Side-chain substitutions in a nanobody directed at a PTS EIIB protein

The target is a PTS EIIB type-2 domain-containing protein from Bacillota, possibly represented by a single domain.

Target sequence: MKKKILVACGAGVCTSTVALQKLQAKMAEEGLADQVAYGQCSVADLPMNAENYDVVVTTSRVEGDYGTPVVFGLPFITSIGMDDCVDEILDILEL

Starting nanobody, numbered sequentially along the chain: QVQLQESGGGLVQAGGSLRLSCAASGNTDGINIMGWYRQAPGKEREFVAAIRIDGVTFYADSVKGRFTISRDNAKNTVYLQMNSLKPEDTAVYYCASGLDTYWGQGTQVTVSS

A model of the two together, with the target as the first chain:
């Protein structure tokens, strides 16, 4: 069964698409492309959407307990520290 | 199948209050999160507030401190207490449950200056 990753950004910014593309490339490098599925939303929609995913990756800081682990994915925008961010995501997904 | 029915909308003067209700019926087992979105004419639907079955709440910044969401799990009903209403709060308010899977028909809230 595929693990599900939700990528979220702040309103009015399409940084989640950039982060999603880089994350997808990293998963392919790890040989895991077939084991993950993706969704996107704004951070404002996290309360209603997060429960349907195994991990949430945000490009902006968020507060609160959404019932799903949240990873701060700024590294996917800056390209600095992406491997550590991917390792955190993989640890959460148990991949 | 889940049905969501909103009630409590209406016309109110700025500074006033309204309380919205949303009752869920049908196959309600497994509903974890319920909440409210709103849509003003010519604008996109926006998140307002949500409450999870364990009582955790979420609010849009524009309503924090003015709106309070609560739920009665025995009745599968959520409430939105709206205080200090502003003309900018004028919208159709929609109840929602889960991943946008179920939506109510909406209730009009109009705040006059």
């Amino acid at each position: 069964m595929k693990k599900k990753i939700l990528v979220a950004c702040g309103a009015g910014v399409c940084t989640s698409t950039v982060a999603l593309q880089k994350l997808q490339a990293k998963m392919a490098e790890e040989g895991l492309a077939d084991q993950v599925a993706y969704g996107q939303c704004s951070v404002a929609d996290l309360p209603m959407n997060a429960e349907n995913y195994d991990v949430v990756v945000t490009t902006s800081r968020v507060e609160g307990d959404y019932g799903t682990p949240v990873v701060f994915g700024l590294p996917f925008i800056t390209s600095i520290g992406m491997d550590d961010c991917v390792d955190e995501i993989l640890d959460i997904l148990e991949l | 199948q889940v049905q969501l029915q909103e009630s409590g909308g209406g016309l109110v003067q700025a500074g006033g209050s309204l309380r919205l209700s949303c009752a869920a019926s049908g196959n309600t087992d497994g509903i974890n999160i319920m909440g409210w979105y709103r849509q003003a004419p010519g604008k996109e639907r926006e998140f307002v507030a949500a409450i999870r079955i364990d009582g955790v709440t979420f609010y849009a910044d524009s309503v924090k401190g003015r709106f309070t969401i609560s739920r009665d799990n025995a009745k599968n009903t959520v409430y939105l207490q709206m205080n200090s209403l502003k003309p900018e709060d004028t919208a159709v308010y929609y109840c929602a449950s889960g991943l946008d899977t179920y939506w109510g028909q909406g209730t009009q809230v109009t705040v006059s200056s």

Every structure and effect described here is computed from a prediction of the complex, and none is measured.

The first step changes the binder's isoleucine 33 to tyrosine, and binding is predicted to be far looser than in the starting design. Ile33, in CDR1, rests against the target's Met48, a natural pairing of two nonpolar side chains. With tyrosine there, the model cannot place the nanobody reliably. A plausible inference is that the long, rigid ring does not fit beside the methionine. The starting design remains the incumbent, the best design so far.

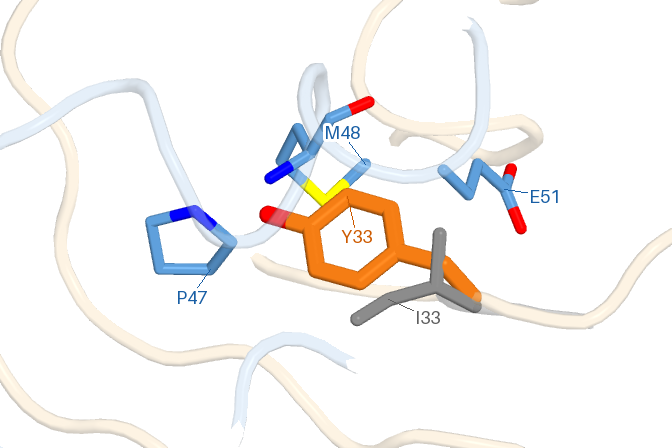
Isoleucine 33 to tyrosine, overlaid on the earlier pose near target Pro47, Met48 and Glu51, with the old side chain gray, the new one orange and target residues blue. Here and below, any dashes link polar atoms that lie close in one sampled model; the text follows the consensus of the predictions, so the two can differ.

The next step combines isoleucine 33 to valine, arginine 52 to glycine and phenylalanine 58 to tyrosine. The prediction is for greatly weakened binding. In the incumbent's CDR2, Arg52 forms a salt bridge with the target's Asp65 and a hydrogen bond to that residue's backbone, while Phe58 lies against target Pro47, Asp65 and Tyr66. Glycine can replace neither interaction of the arginine. That is a likely cost, but the variant has no dependable pose and the three substitutions cannot be judged separately.

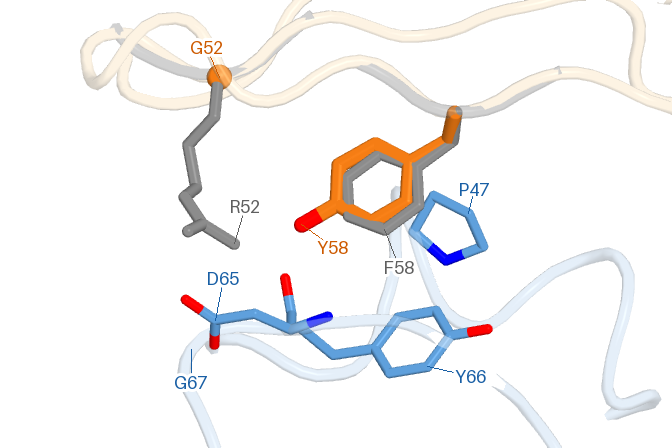
Phenylalanine 58 to tyrosine and arginine 52 to glycine, overlaid on the earlier pose with target Pro47, Asp65, Tyr66 and Gly67.

When alanine 96 is changed to tyrosine, the modelled complex weakens sharply. The binder's Ala96, at the base of CDR3, only grazes target Met48. A larger side chain could in principle extend that contact, yet the tyrosine variant finds no settled position on the target. The space around the methionine is probably too shallow for an aromatic ring from this direction.

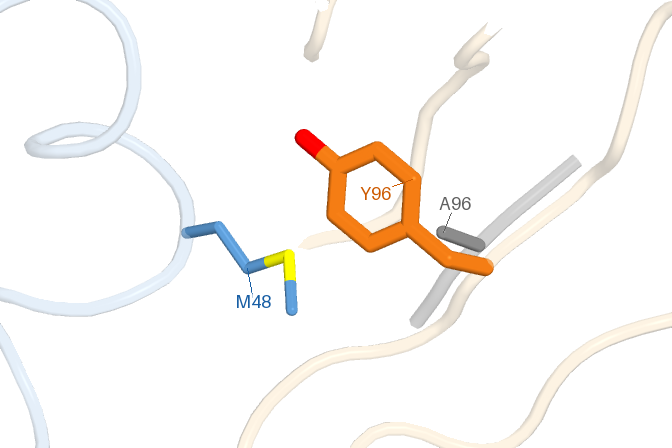
Alanine 96 to tyrosine, shown with target Met48.

Given isoleucine 33 to valine, arginine 52 to serine and alanine 96 to phenylalanine, the model expects much diminished binding. Serine is too short and lacks the charge to reproduce the arginine's bridge to target Asp65, and phenylalanine again brings a ring to the edge of target Met48. Either could explain why the placement becomes uncertain, and the effect of the valine is hidden among them.

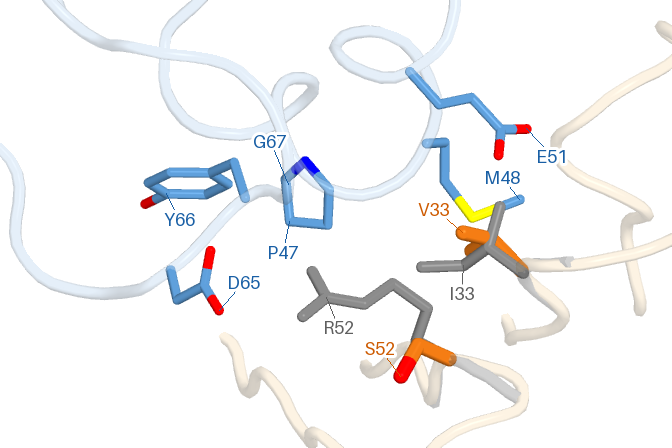
Isoleucine 33 to valine and arginine 52 to serine, overlaid on the earlier pose near target Met48, Glu51, Asp65 and Tyr66.

The combination of isoleucine 33 to glycine, arginine 52 to tryptophan and aspartate 100 to glutamate is predicted to be strongly unfavorable. Glycine removes the side chain that meets target Met48, and tryptophan puts a bulky neutral ring where a positive charge faced target Asp65. The binder's Asp100 has no persistent contact to lose. No reliable complex emerges, and the first two substitutions are the likelier causes.

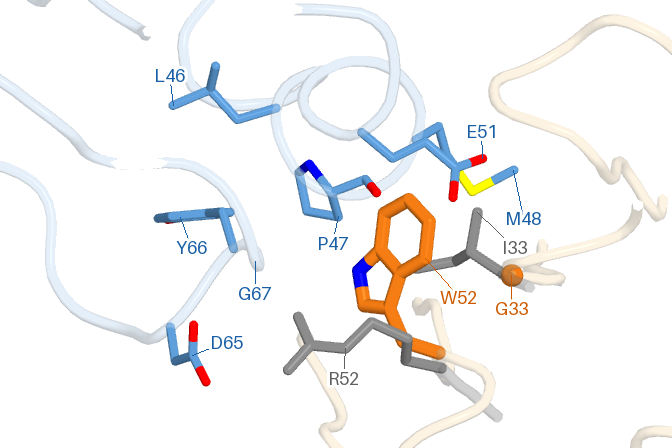
Arginine 52 to tryptophan and isoleucine 33 to glycine, overlaid on the earlier pose near target Pro47, Met48, Asp65 and Tyr66.

With isoleucine 33 to leucine, phenylalanine 58 to leucine and leucine 99 to arginine, the nanobody is predicted to bind far more loosely than the incumbent. Leucine keeps position 33 nonpolar but moves its branch point, and at position 58 it gives up the flat face that lies against target Pro47 and Tyr66. The binder's Leu99 only brushes target Asn52. The arrangement is unresolved even though Arg52 is retained, so that residue evidently cannot hold the interface alone.

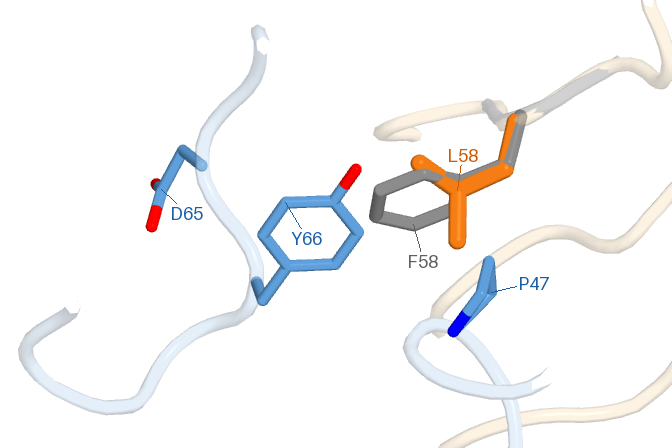
Phenylalanine 58 to leucine, overlaid on the earlier pose with target Pro47, Asp65 and Tyr66.

For arginine 52 to valine alone, the computed verdict is greatly weakened binding. Valine is short and nonpolar, able neither to pair with the carboxylate of target Asp65 nor to offer a side-chain hydrogen bond to its backbone. The model no longer settles on a pose. Because nothing else changes, this step directly supports the inference that the starting design relies on the arginine's polar contacts.

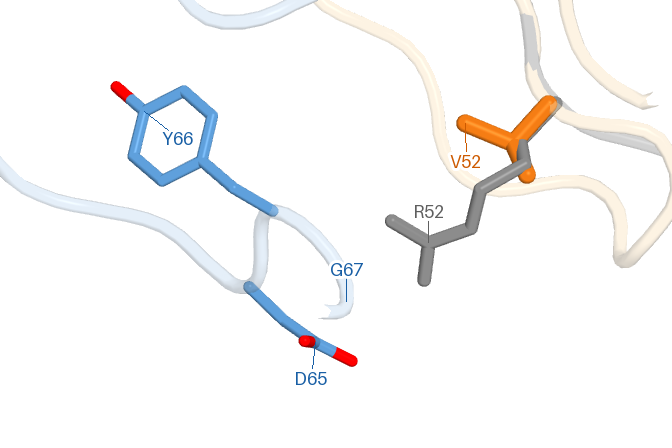
Arginine 52 to valine, overlaid on the earlier pose with target Asp65, Tyr66 and Gly67.

After arginine 52 to lysine, phenylalanine 58 to glutamine and serine 97 to isoleucine, the predicted complex weakens greatly. Lysine keeps the positive charge near target Asp65 but lacks arginine's broad array of hydrogen-bond donors. Glutamine removes the ring beside target Pro47 and Tyr66, and isoleucine adds bulk where the binder's Ser97 just reaches target Met48. With no trustworthy structure for the variant, the loss cannot be divided among them.

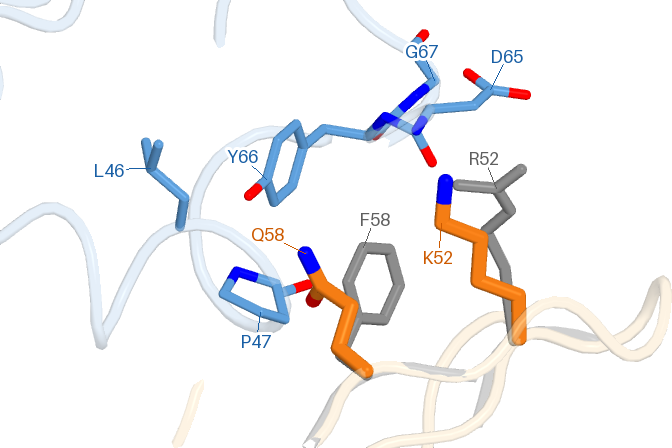
Phenylalanine 58 to glutamine and arginine 52 to lysine, overlaid on the earlier pose near target Pro47, Asp65 and Tyr66.

Given arginine 52 to glutamine, phenylalanine 58 to tyrosine and leucine 99 to lysine, expected binding is much diminished. Glutamine can donate hydrogen bonds but cannot form the salt bridge to target Asp65. Tyrosine adds a hydroxyl to the ring beside target Pro47, and lysine brings a charge near target Asn52. The placement is again indeterminate, with the lost bridge a reasonable suspect, and the starting design is still the incumbent.

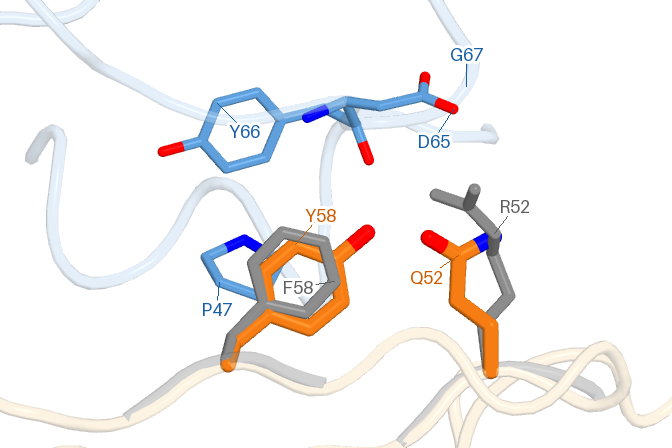
Phenylalanine 58 to tyrosine and arginine 52 to glutamine, overlaid on the earlier pose with target Pro47, Asp65, Tyr66 and Gly67.

The set of isoleucine 33 to valine, phenylalanine 58 to histidine and threonine 101 to glycine is predicted to be favorable. The binder's Val33 keeps the contact with target Met48 and also meets target Glu51. His58 still lies against target Pro47 and Tyr66, and now hydrogen-bonds to the backbone of target Asp65, which a phenyl ring cannot do. Position 101 has no lasting contact before or after. Elsewhere, the binder's Ala50 comes against target Met48, and the backbone of its Gly98 bonds to target Asn52. Slightly smaller side chains may let the surfaces fit more closely, although no single substitution can take the credit. All three are carried forward in the new incumbent.

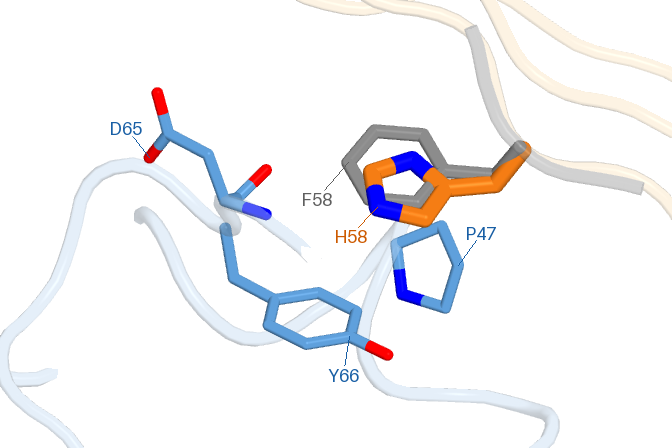
Phenylalanine 58 to histidine, shown with target Pro47, Asp65 and Tyr66.

Changing asparagine 32 to tyrosine gives a complex predicted to be looser than the incumbent. The binder's Asn32 hydrogen-bonds to target Glu51, whereas the tyrosine merely leans on that residue, and the neighboring Val33 loses its own contact with it. The ring appears to disturb how CDR1 sits against the glutamate without supplying a polar interaction in return. Asparagine is kept.

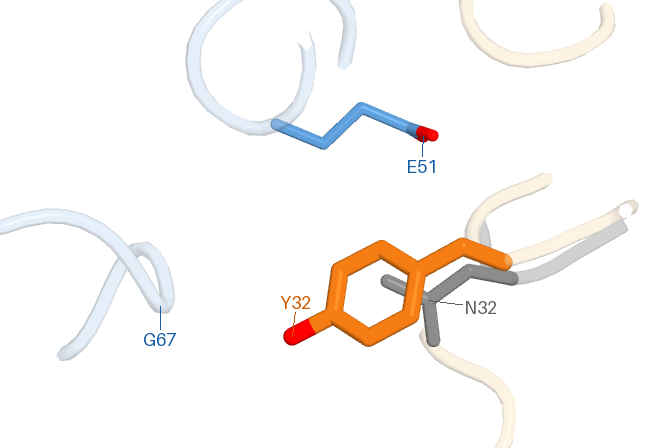
Asparagine 32 to tyrosine, shown with target Glu51 and Gly67.

For asparagine 32 to isoleucine, glycine 35 to aspartate and valine 56 to isoleucine, the prediction is greatly weakened binding. Isoleucine at position 32 cannot make the side-chain hydrogen bond to target Glu51. The binder's Gly35 lies at the fringe of target Met48, so aspartate would bring both bulk and charge to a nonpolar contact. Val56 has only glancing contact with target Asp65. The model offers no firm pose, and crowding at position 35 is one possible reason.

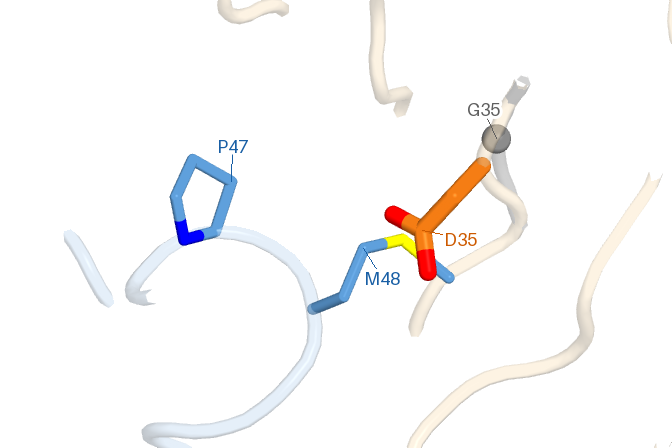
Glycine 35 to aspartate, overlaid on the earlier pose with target Pro47 and Met48.

Owing to leucine 99 to glycine, the modelled complex strengthens. In the incumbent, the backbone of Leu99 hydrogen-bonds to target Glu51, and the backbone of Gly99 bonds to both Glu51 and Asn52 of the target. Two other bonds lapse, from the binder's Asn32 to Glu51 and from its Gly98 to Asn52, so the contacts alone do not explain the gain. Glycine's flexibility may let CDR3 lie more comfortably against this helical part of the target. The substitution joins the incumbent.

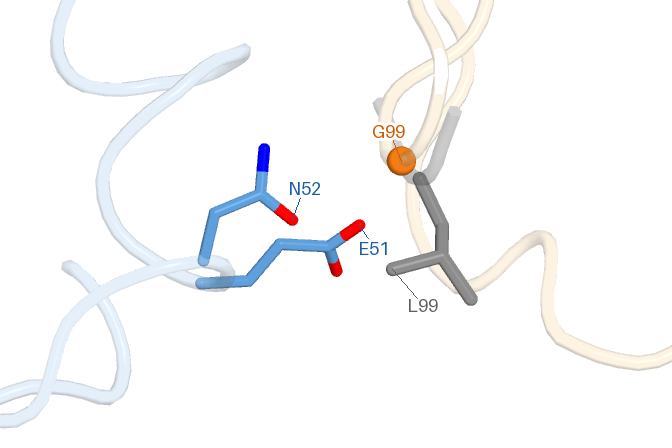
Leucine 99 to glycine, shown with target Glu51 and Asn52.

Given methionine 34 to leucine, histidine 58 to methionine and alanine 96 to valine, the model expects diminished binding. The binder's position 34 remains marginal to target Met48, while Val96 makes fuller contact with it than alanine does. Met58 preserves the contact with target Pro47 and Tyr66 but loses the hydrogen bond to the backbone of target Asp65. The added nonpolar contact may not repay that loss, though the substitutions are not separated, and none is kept.

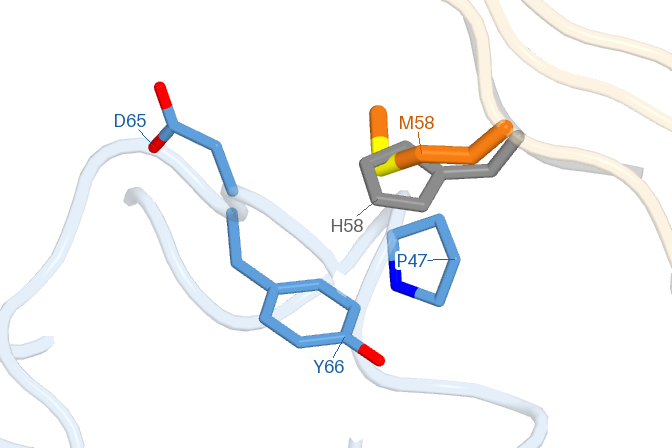
Histidine 58 to methionine, shown with target Pro47, Asp65 and Tyr66.

Glycine 35 to leucine is computed to be strongly unfavorable. The binder's Gly35 makes only slight contact with target Met48, and with leucine in its place the nanobody cannot be positioned with any assurance. Since the acidic aspartate also appears in a variant with a large loss, size is a simpler explanation than polarity. The glycine probably provides room for the methionine.

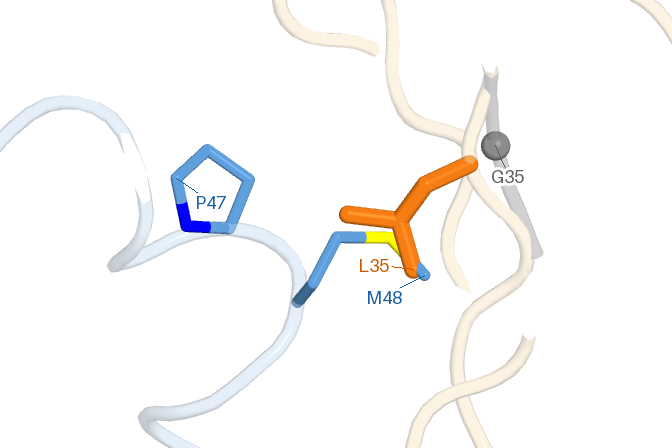
Glycine 35 to leucine, overlaid on the earlier pose with target Pro47 and Met48.

With arginine 52 to phenylalanine, valine 56 to arginine and histidine 58 to tyrosine, binding is predicted to be far looser. The incumbent's Arg52 bridges to target Asp65 and hydrogen-bonds to the backbone of both Asp65 and Tyr66, and phenylalanine can do none of this. Tyrosine also displaces the histidine that bonds to the same target loop. The resulting pose is unreliable, and a new arginine at position 56, on the margin of Asp65, does not rescue this combination.

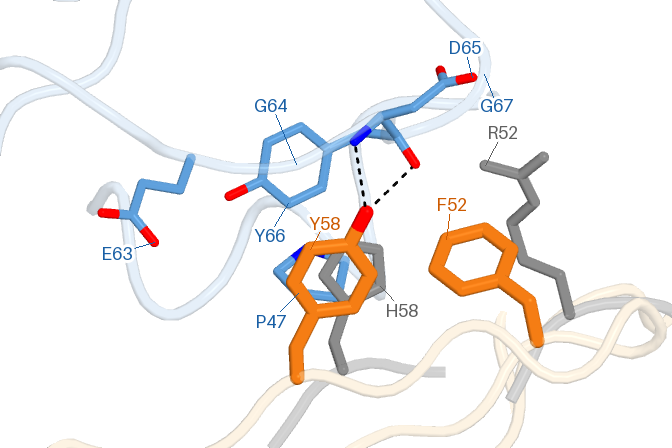
Histidine 58 to tyrosine and arginine 52 to phenylalanine, shown near target Pro47, Asp65, Tyr66 and Gly67.

For arginine 52 to lysine alone, the model calls binding greatly weakened. The lysine only skims target Tyr66 and Gly67, making neither the salt bridge to target Asp65 nor the backbone hydrogen bonds. Positive charge is therefore not sufficient. The reach and flat shape of arginine's guanidinium group probably allow it to engage the carboxylate and the backbone together.

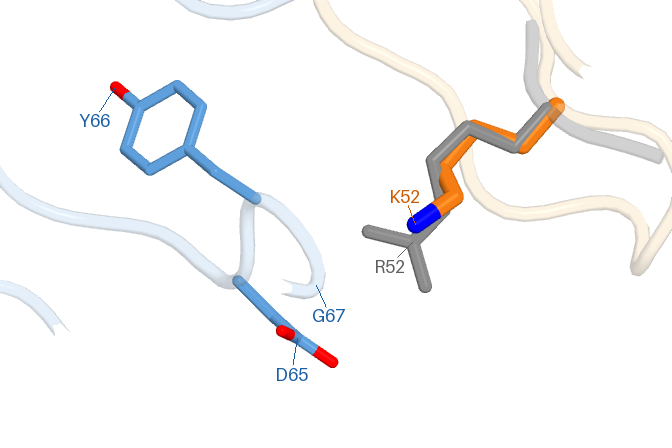
Arginine 52 to lysine, shown with target Asp65, Tyr66 and Gly67.

After arginine 52 to asparagine, isoleucine 53 to arginine and glycine 99 to lysine, the predicted complex holds about as well as before. Neither Asn52 nor Arg53 of the binder makes a sustained contact, and Lys99 keeps the backbone bond to target Glu51 but not that to target Asn52. New hydrogen bonds run from the binder's Asn32 and Val33 backbone to Glu51, and from its Gly98 backbone to target Asn52. These may offset the lost grip on target Asp65, although why this combination tolerates losing Arg52 is unclear. The incumbent stays.

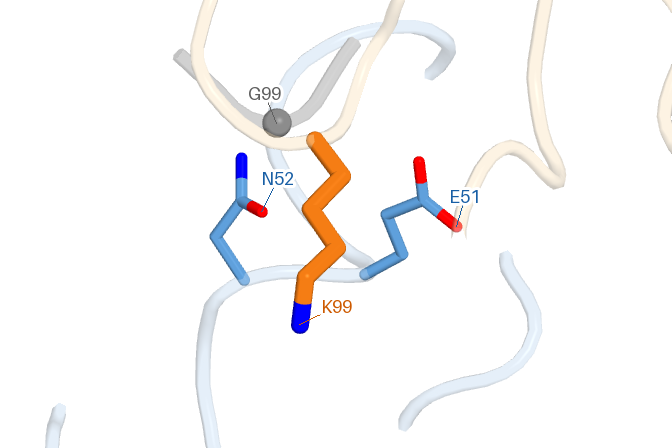
Glycine 99 to lysine, shown with target Glu51 and Asn52.

The best design overall carries isoleucine 33 to valine, phenylalanine 58 to histidine, leucine 99 to glycine and threonine 101 to glycine. It is predicted to bind far better than the starting nanobody, and its interface is modelled with confidence.

Final sequence: QVQLQESGGGLVQAGGSLRLSCAASGNTDGINVMGWYRQAPGKEREFVAAIRIDGVTHYADSVKGRFTISRDNAKNTVYLQMNSLKPEDTAVYYCASGGDGYWGQGTQVTVSS

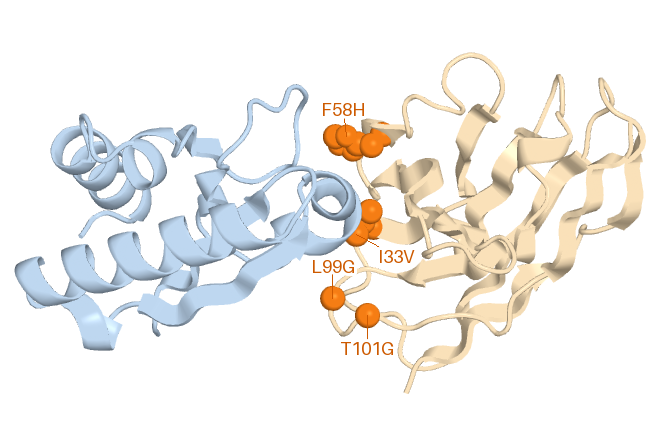
The whole final complex, with the target pale blue, the binder pale orange and the side chains that differ from the start as orange spheres.

Against this target, the predictions favor a close nonpolar fit around Met48 and Pro47, with hydrogen bonds on either side. The binder's Val33 and its framework residues Tyr37 and Phe47 surround the methionine, with Phe47 also meeting the proline and Tyr37 bonding to target Asp45. The framework pair is never varied, so its role is inferred from contacts alone. Positions near the methionine are best kept compact, avoiding tyrosine at 33, aromatic rings at 96 and added bulk at Gly35.

At the target's Asp65 and Tyr66, the predictions favor arginine at binder position 52. Even lysine is a poor replacement, and the only variant to hold level without that arginine gains hydrogen bonds elsewhere. Position 58 appears to suit a small ring that can also bond to the target backbone, as histidine does. At the target's Glu51 and Asn52, the predictions favor backbone hydrogen bonds from CDR3, with glycine preferred to leucine at position 99, and asparagine preferred to tyrosine at nearby position 32.